# Reading a nanobody's interface with holo-[acyl-carrier-protein] synthase

The target, holo-[acyl-carrier-protein] synthase from Candidatus Calescamantes bacterium: MMVKGVGIDIIRISRVEKVYSTHGERFLKRVFSDEEIRYILRSEAKFLERVASTFSAKEAVFKTIGMKRPIIFREIEIIRKPFPSVRIYGHTKDEALRKGIHQIFVSISHDGDLCITIAIAVG

The starting nanobody: EVQLVESGGGLVQAGGSLRLSCVASGITIDDRLLAWYRQPPGNERDWVATILFKSTYYADSVKGRFTVSRDNAKNTLYLQMNSLEPEDTATYYCWDFLHRIWGQGTLVTVSS

The site is mostly helical. Target residues I37, L41 and F47 offer hydrophobic surface amid the charges of E17, E25, K29, D34, R38 and E44. Numbering runs sequentially along each chain, without an antibody scheme. Nothing here is measured: the structures and all effects on binding are computed.

Each mutant is built from and compared with the reference, the best design so far, initially the starting nanobody. Substitutions are always in the binder.

## The patches around target Y20 and K29

Q: What happens with K54→T in CDR2 and L98→D in CDR3?

A: The pair is computed to be strongly unfavorable. K54 has no stable partner, whereas L98 rests against target Y20 and S21. Replacing that hydrophobic contact with a charge may be costly, but the mutant cannot be placed reliably.

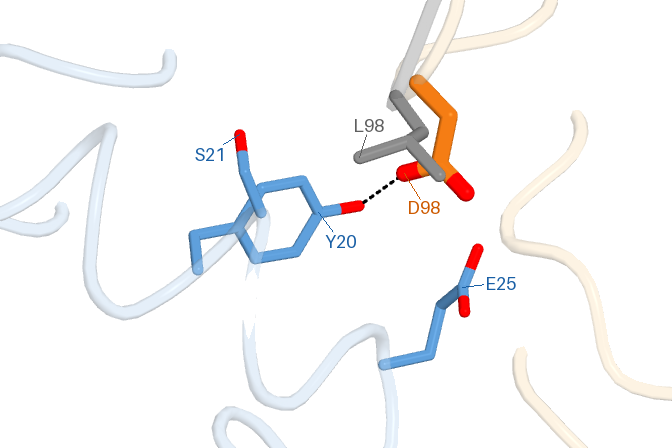
L98→D near target Y20, S21 and E25, with the old side chain gray, the new one orange and target residues blue. Here and below, any dashes link polar atoms that lie close in one sampled model; the description keeps to bonds found in a majority of the models.

Q: How about L52→M in CDR2, with F97→Y and R100→K in CDR3?

A: The computed effect is about neutral, so the reference stands. M52 keeps leucine's contacts with target E25 and K29 and reaches L28 and I37. Y97 adds a hydrogen bond to target L41's backbone, and K100 preserves the salt bridge to target E17. Binder Y58 and D60 lose their bonds to target R38, perhaps offsetting the gains.

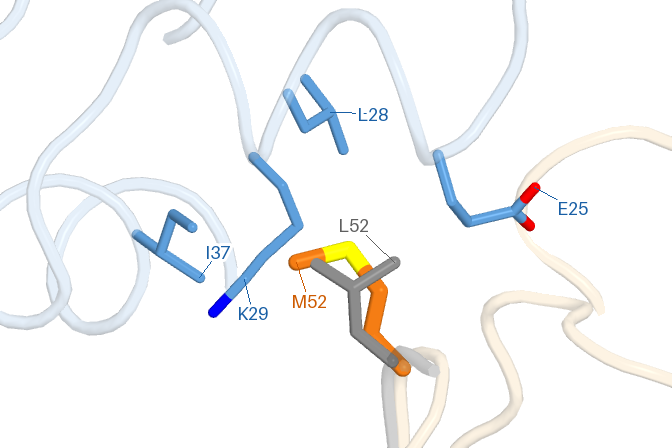
L52→M beside target E25, L28, K29 and I37.

Q: And if L52→Y accompanies F97→Y and R100→K?

A: This mutant outperforms in silico and becomes the reference. Y52 gives up target E25, lies against L28, K29 and I37, and hydrogen-bonds to K29's backbone. Y97 and K100 bond as in the previous mutant. Binder R32 gains a salt bridge to target E25, although S55 and Y58 lose hydrogen bonds. Only position 52 separates these two mutants, so tyrosine beats methionine here, plausibly because it combines a ring with a hydroxyl.

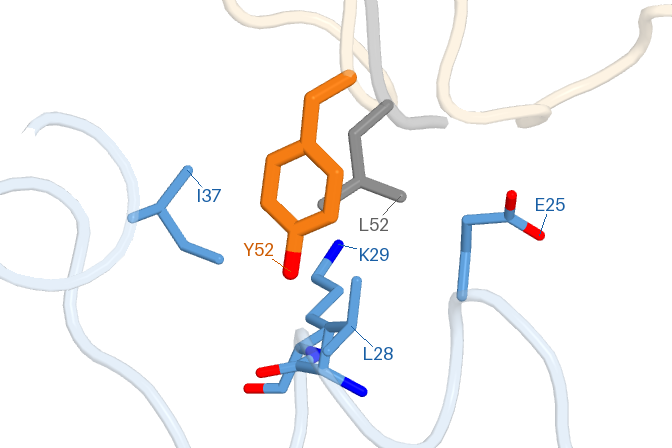
L52→Y beside target E25, L28, K29 and I37.

Q: What follows from Y52→L, L98→Y and K100→Y?

A: The mutant underperforms badly in silico. Its placement is uncertain, but leucine cannot make Y52's hydrogen bond, and tyrosine lacks the charge that pairs K100 with target E17.

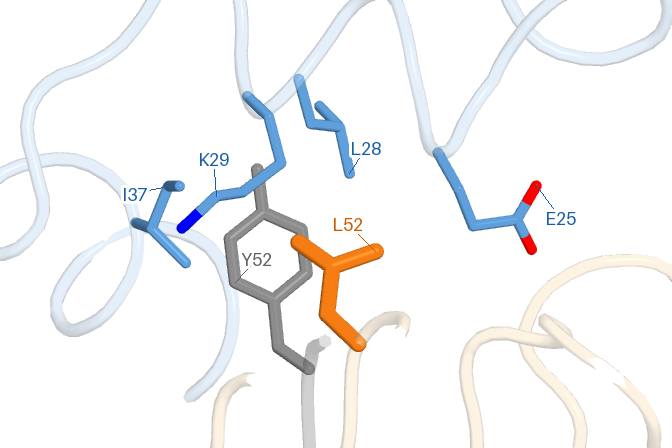
Y52→L with target E25, L28, K29 and I37.

## The loops around target E25

Q: How do D31→N and L33→Q in CDR1 fare with L98→F?

A: They are computed to be highly unfavorable. L33 touches target E25, L41 and F47, its backbone bonding to E25; polar Q33 only grazes Y20 and E25. N31 loses a faint contact with target E25, F98 meets S21 instead of Y20, and binder Y52 loses its hydrogen bond. Reduced hydrophobic contact may contribute.

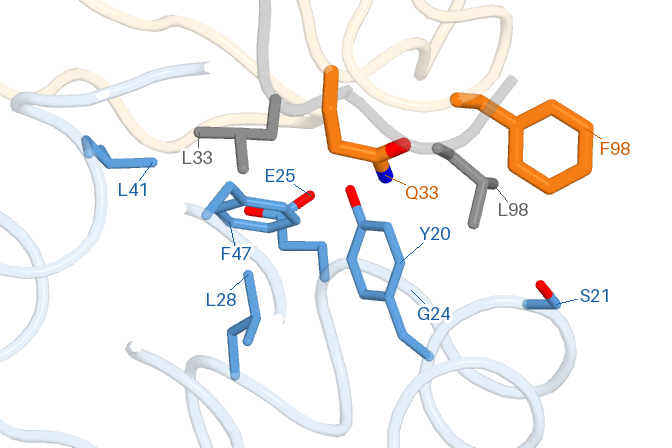
L33→Q and L98→F among target Y20, S21, E25, L41 and F47.

Q: What of L33→M, Y52→P and L98→Y?

A: In silico, this combination greatly underperforms. No dependable complex emerges. Proline removes the ring lying against target L28, K29 and I37, but the residues facing F47 and Y20 change too, so the cause stays open.

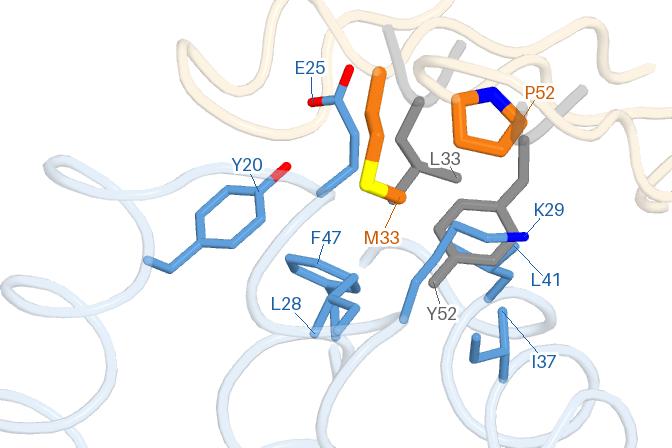
L33→M and Y52→P near target E25, K29, L41 and F47.

Q: Where do Y52→F, F53→R and W95→T lead?

A: The computed result is very unfavorable. Y52 loses its bonding hydroxyl, a positive charge replaces F53 beside target E25 and K29, and CDR3 loses the large ring against target E44. Any could matter, since the new contacts are unresolved.

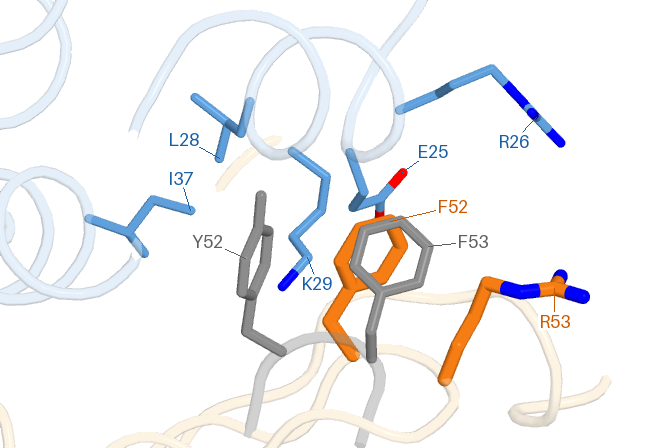
Y52→F and F53→R near target E25, R26, K29 and I37.

Q: What do D31→E and K54→T do together?

A: They are computed to be favorable, and both enter the reference. The contacts do not explain why: position 31 still just brushes target E25, and 54 still lacks a stable partner. T54's acceptance here casts suspicion on L98→D in the first mutant, though the backgrounds differ.

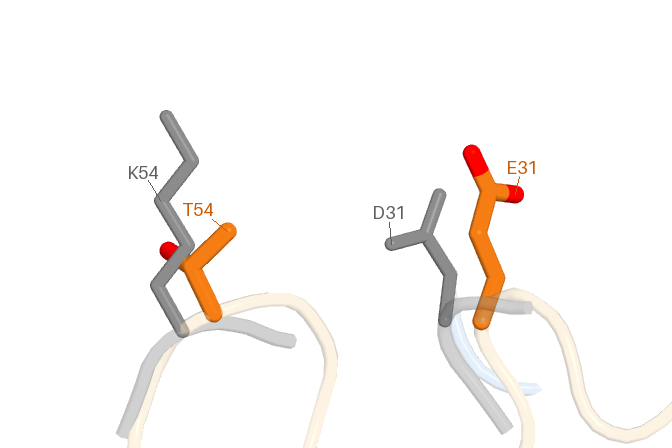
D31→E and K54→T, with no target residue near enough to draw.

## The surface around target L41

Q: Suppose the substitutions are E31→D, R32→Y and Y97→L?

A: The mutant underperforms by a wide margin in silico. It finds no trustworthy position, and its side chains can reproduce neither R32's salt bridge to target E25 nor Y97's hydrogen bond to target L41.

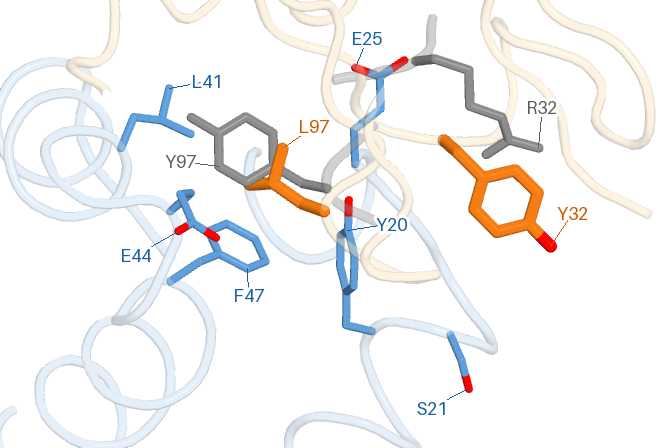
Y97→L and R32→Y among target E25, L41, E44 and F47.

Q: How does the design respond to Y52→P, F53→W and Y97→E?

A: This set is computed to be strongly unfavorable. Both replaced tyrosines bond to the target's backbone, and glutamate could put charge beside hydrophobic target L41 and F47. With the mutant's placement unsettled, these remain possible causes.

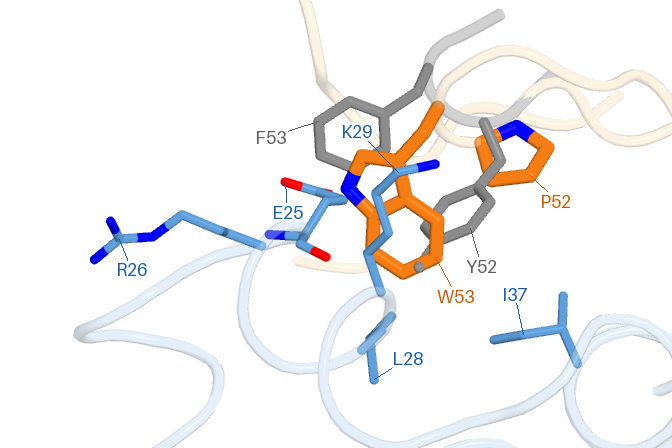
F53→W and Y52→P, overlaid on the reference's pose, near target E25, R26, K29 and I37.

Q: What comes of F53→K, Y57→F and Y58→L, all in CDR2?

A: Together they underperform severely in silico. K53 keeps target E25 but loses R26 and K29. F57 still meets target I37 and L41, but leaves R38 and, lacking a hydroxyl, cannot bond to D34. L58's new, faint touch on target R38 and a new bond from Y52 to target E25's backbone apparently do not compensate.

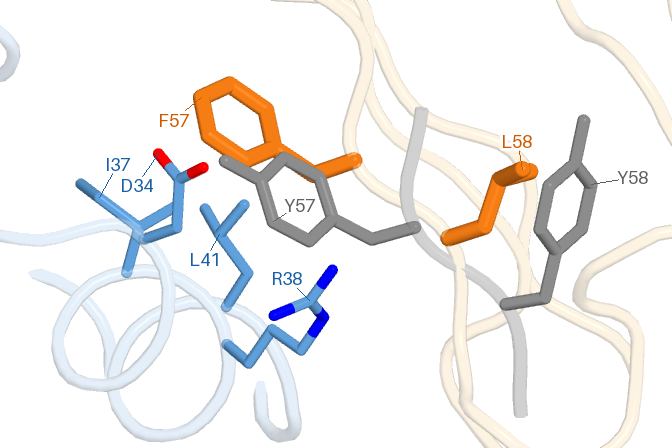
Y57→F and Y58→L beside target D34, I37, R38 and L41.

## CDR2 and its neighbors

Q: What is the effect of R32→Y, Y52→F and L98→P?

A: It is computed to be very unfavorable. The charge facing target E25 and the hydroxyl bonding to target K29 both go, while proline may distort CDR3 near target Y20. The modelled complex is too uncertain to distinguish these.

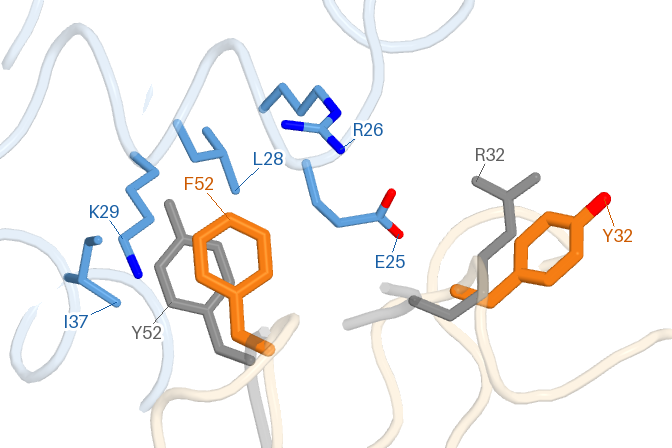
Y52→F and R32→Y near target E25, L28, K29 and I37.

Q: And L33→I, F53→Y and Y57→R?

A: These underperform heavily in silico. No reliable arrangement appears. Y57 normally bonds to target D34 and lies along I37, R38 and L41; arginine might suit D34 yet be repelled by R38. The other substitutions, both beside target E25, may also contribute.

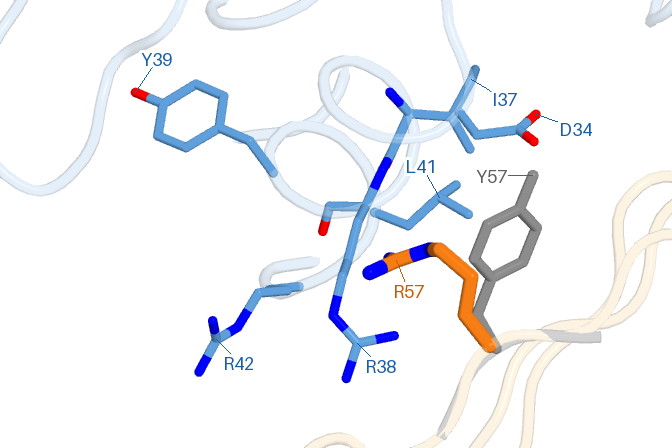
Y57→R, overlaid on the reference's pose, near target D34, I37, R38 and L41.

Q: How does F53→P fare alongside L98→D?

A: The pair is computed to be unfavorable. P53 retains target E25 but not R26 or K29, and D98 exchanges hydrophobic contact with target Y20 for a hydrogen bond. Target E25 gains a bond from binder T54 but loses its links to binder R32 and L33.

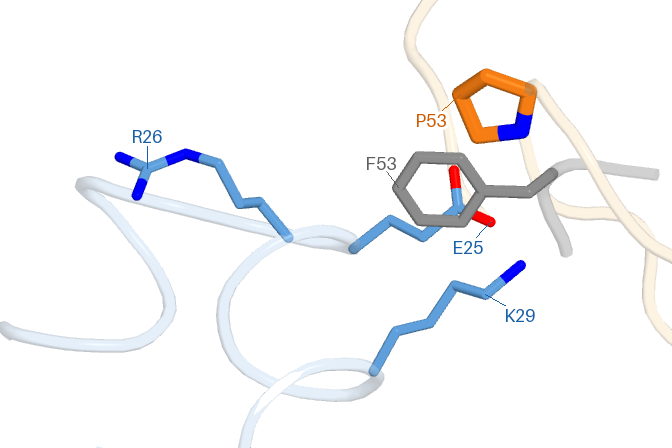
F53→P beside target E25, R26 and K29.

Q: What about Y52→M and F53→P, with H99→T in CDR3?

A: The mutant outperforms in silico and becomes the reference. M52 trades tyrosine's contacts for target E25 and L41, P53 keeps only E25, and position 99 has no stable partner before or after. Binder T54 now bonds to target E25 through backbone and side chain, while R32 loses its salt bridge. Binder L33 gains target Y20 but loses F47 and its bond to E25. CDR2 may be settling differently around E25, though no substitution can claim the credit alone.

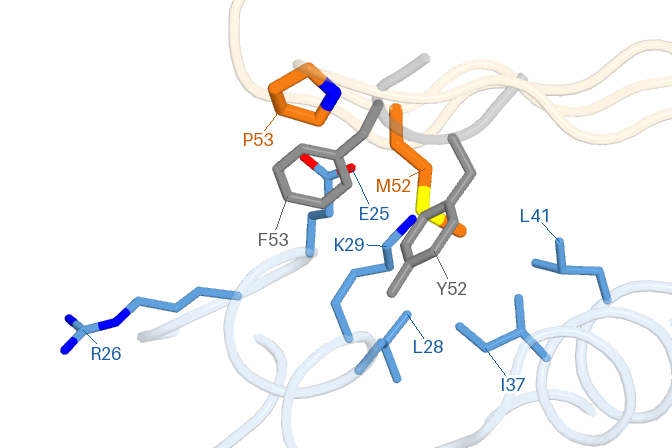
Y52→M and F53→P among target E25, K29, I37 and L41.

Q: What results from L33→V, T50→L and Y57→F?

A: The computed outcome is highly unfavorable. Valine shortens the side chain touching target Y20 and E25, leucine adds bulk against target L41, and phenylalanine lacks the hydroxyl of Y57, which now bonds to target K29 and D34. The mutant's own contacts cannot be assigned.

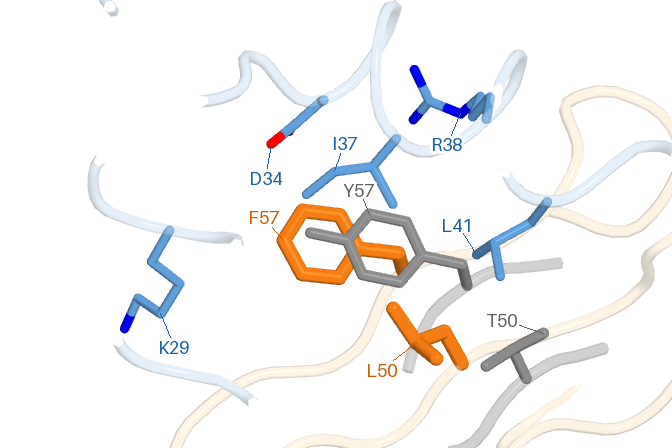
Y57→F and T50→L near target K29, D34, I37 and L41.

## The whole interface

The best design carries D31→E, L52→M, F53→P, K54→T, F97→Y, H99→T and R100→K. It far outperforms the start in silico, with a confidently predicted interface.

Its sequence: EVQLVESGGGLVQAGGSLRLSCVASGITIDERLLAWYRQPPGNERDWVATIMPTSTYYADSVKGRFTVSRDNAKNTLYLQMNSLEPEDTATYYCWDYLTKIWGQGTLVTVSS

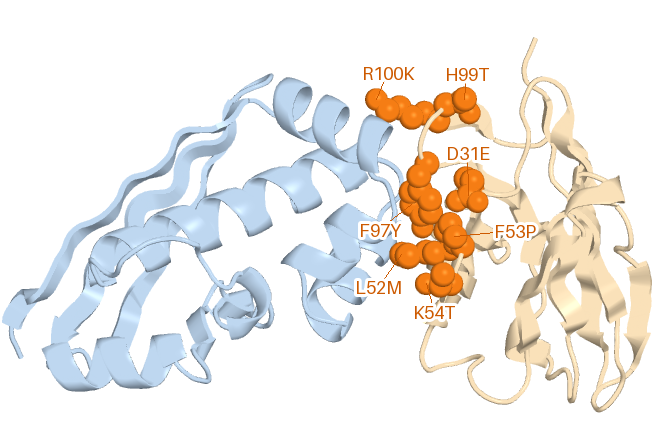
The final complex, with the target pale blue, the binder pale orange and side chains that differ from the start as orange spheres.

The predictions favor covering target L41 with binder W47, T50, M52, Y57 and Y97. Tyrosine suits 57 and 97, apparently because each ring covers hydrophobic surface while its hydroxyl finds a partner. At the rim, they retain a positive residue at 100 for target E17, D60 for target R38, and aromatic Y37, W95 and W102 around target E44.

Preferences in CDR2 depend on context: tyrosine is favored at 52 beside F53, whereas methionine succeeds in a design with P53, where small, polar T54 and S55 bond to target E25. The predictions disfavor every mutant that replaces L33, Y57 or L98, or removes the ring at 97. Those substitutions always come with others, so individual blame is uncertain, but the favored course is to keep leucine at 33 and 98 and tyrosine at 57 and 97, and to avoid charge at those positions.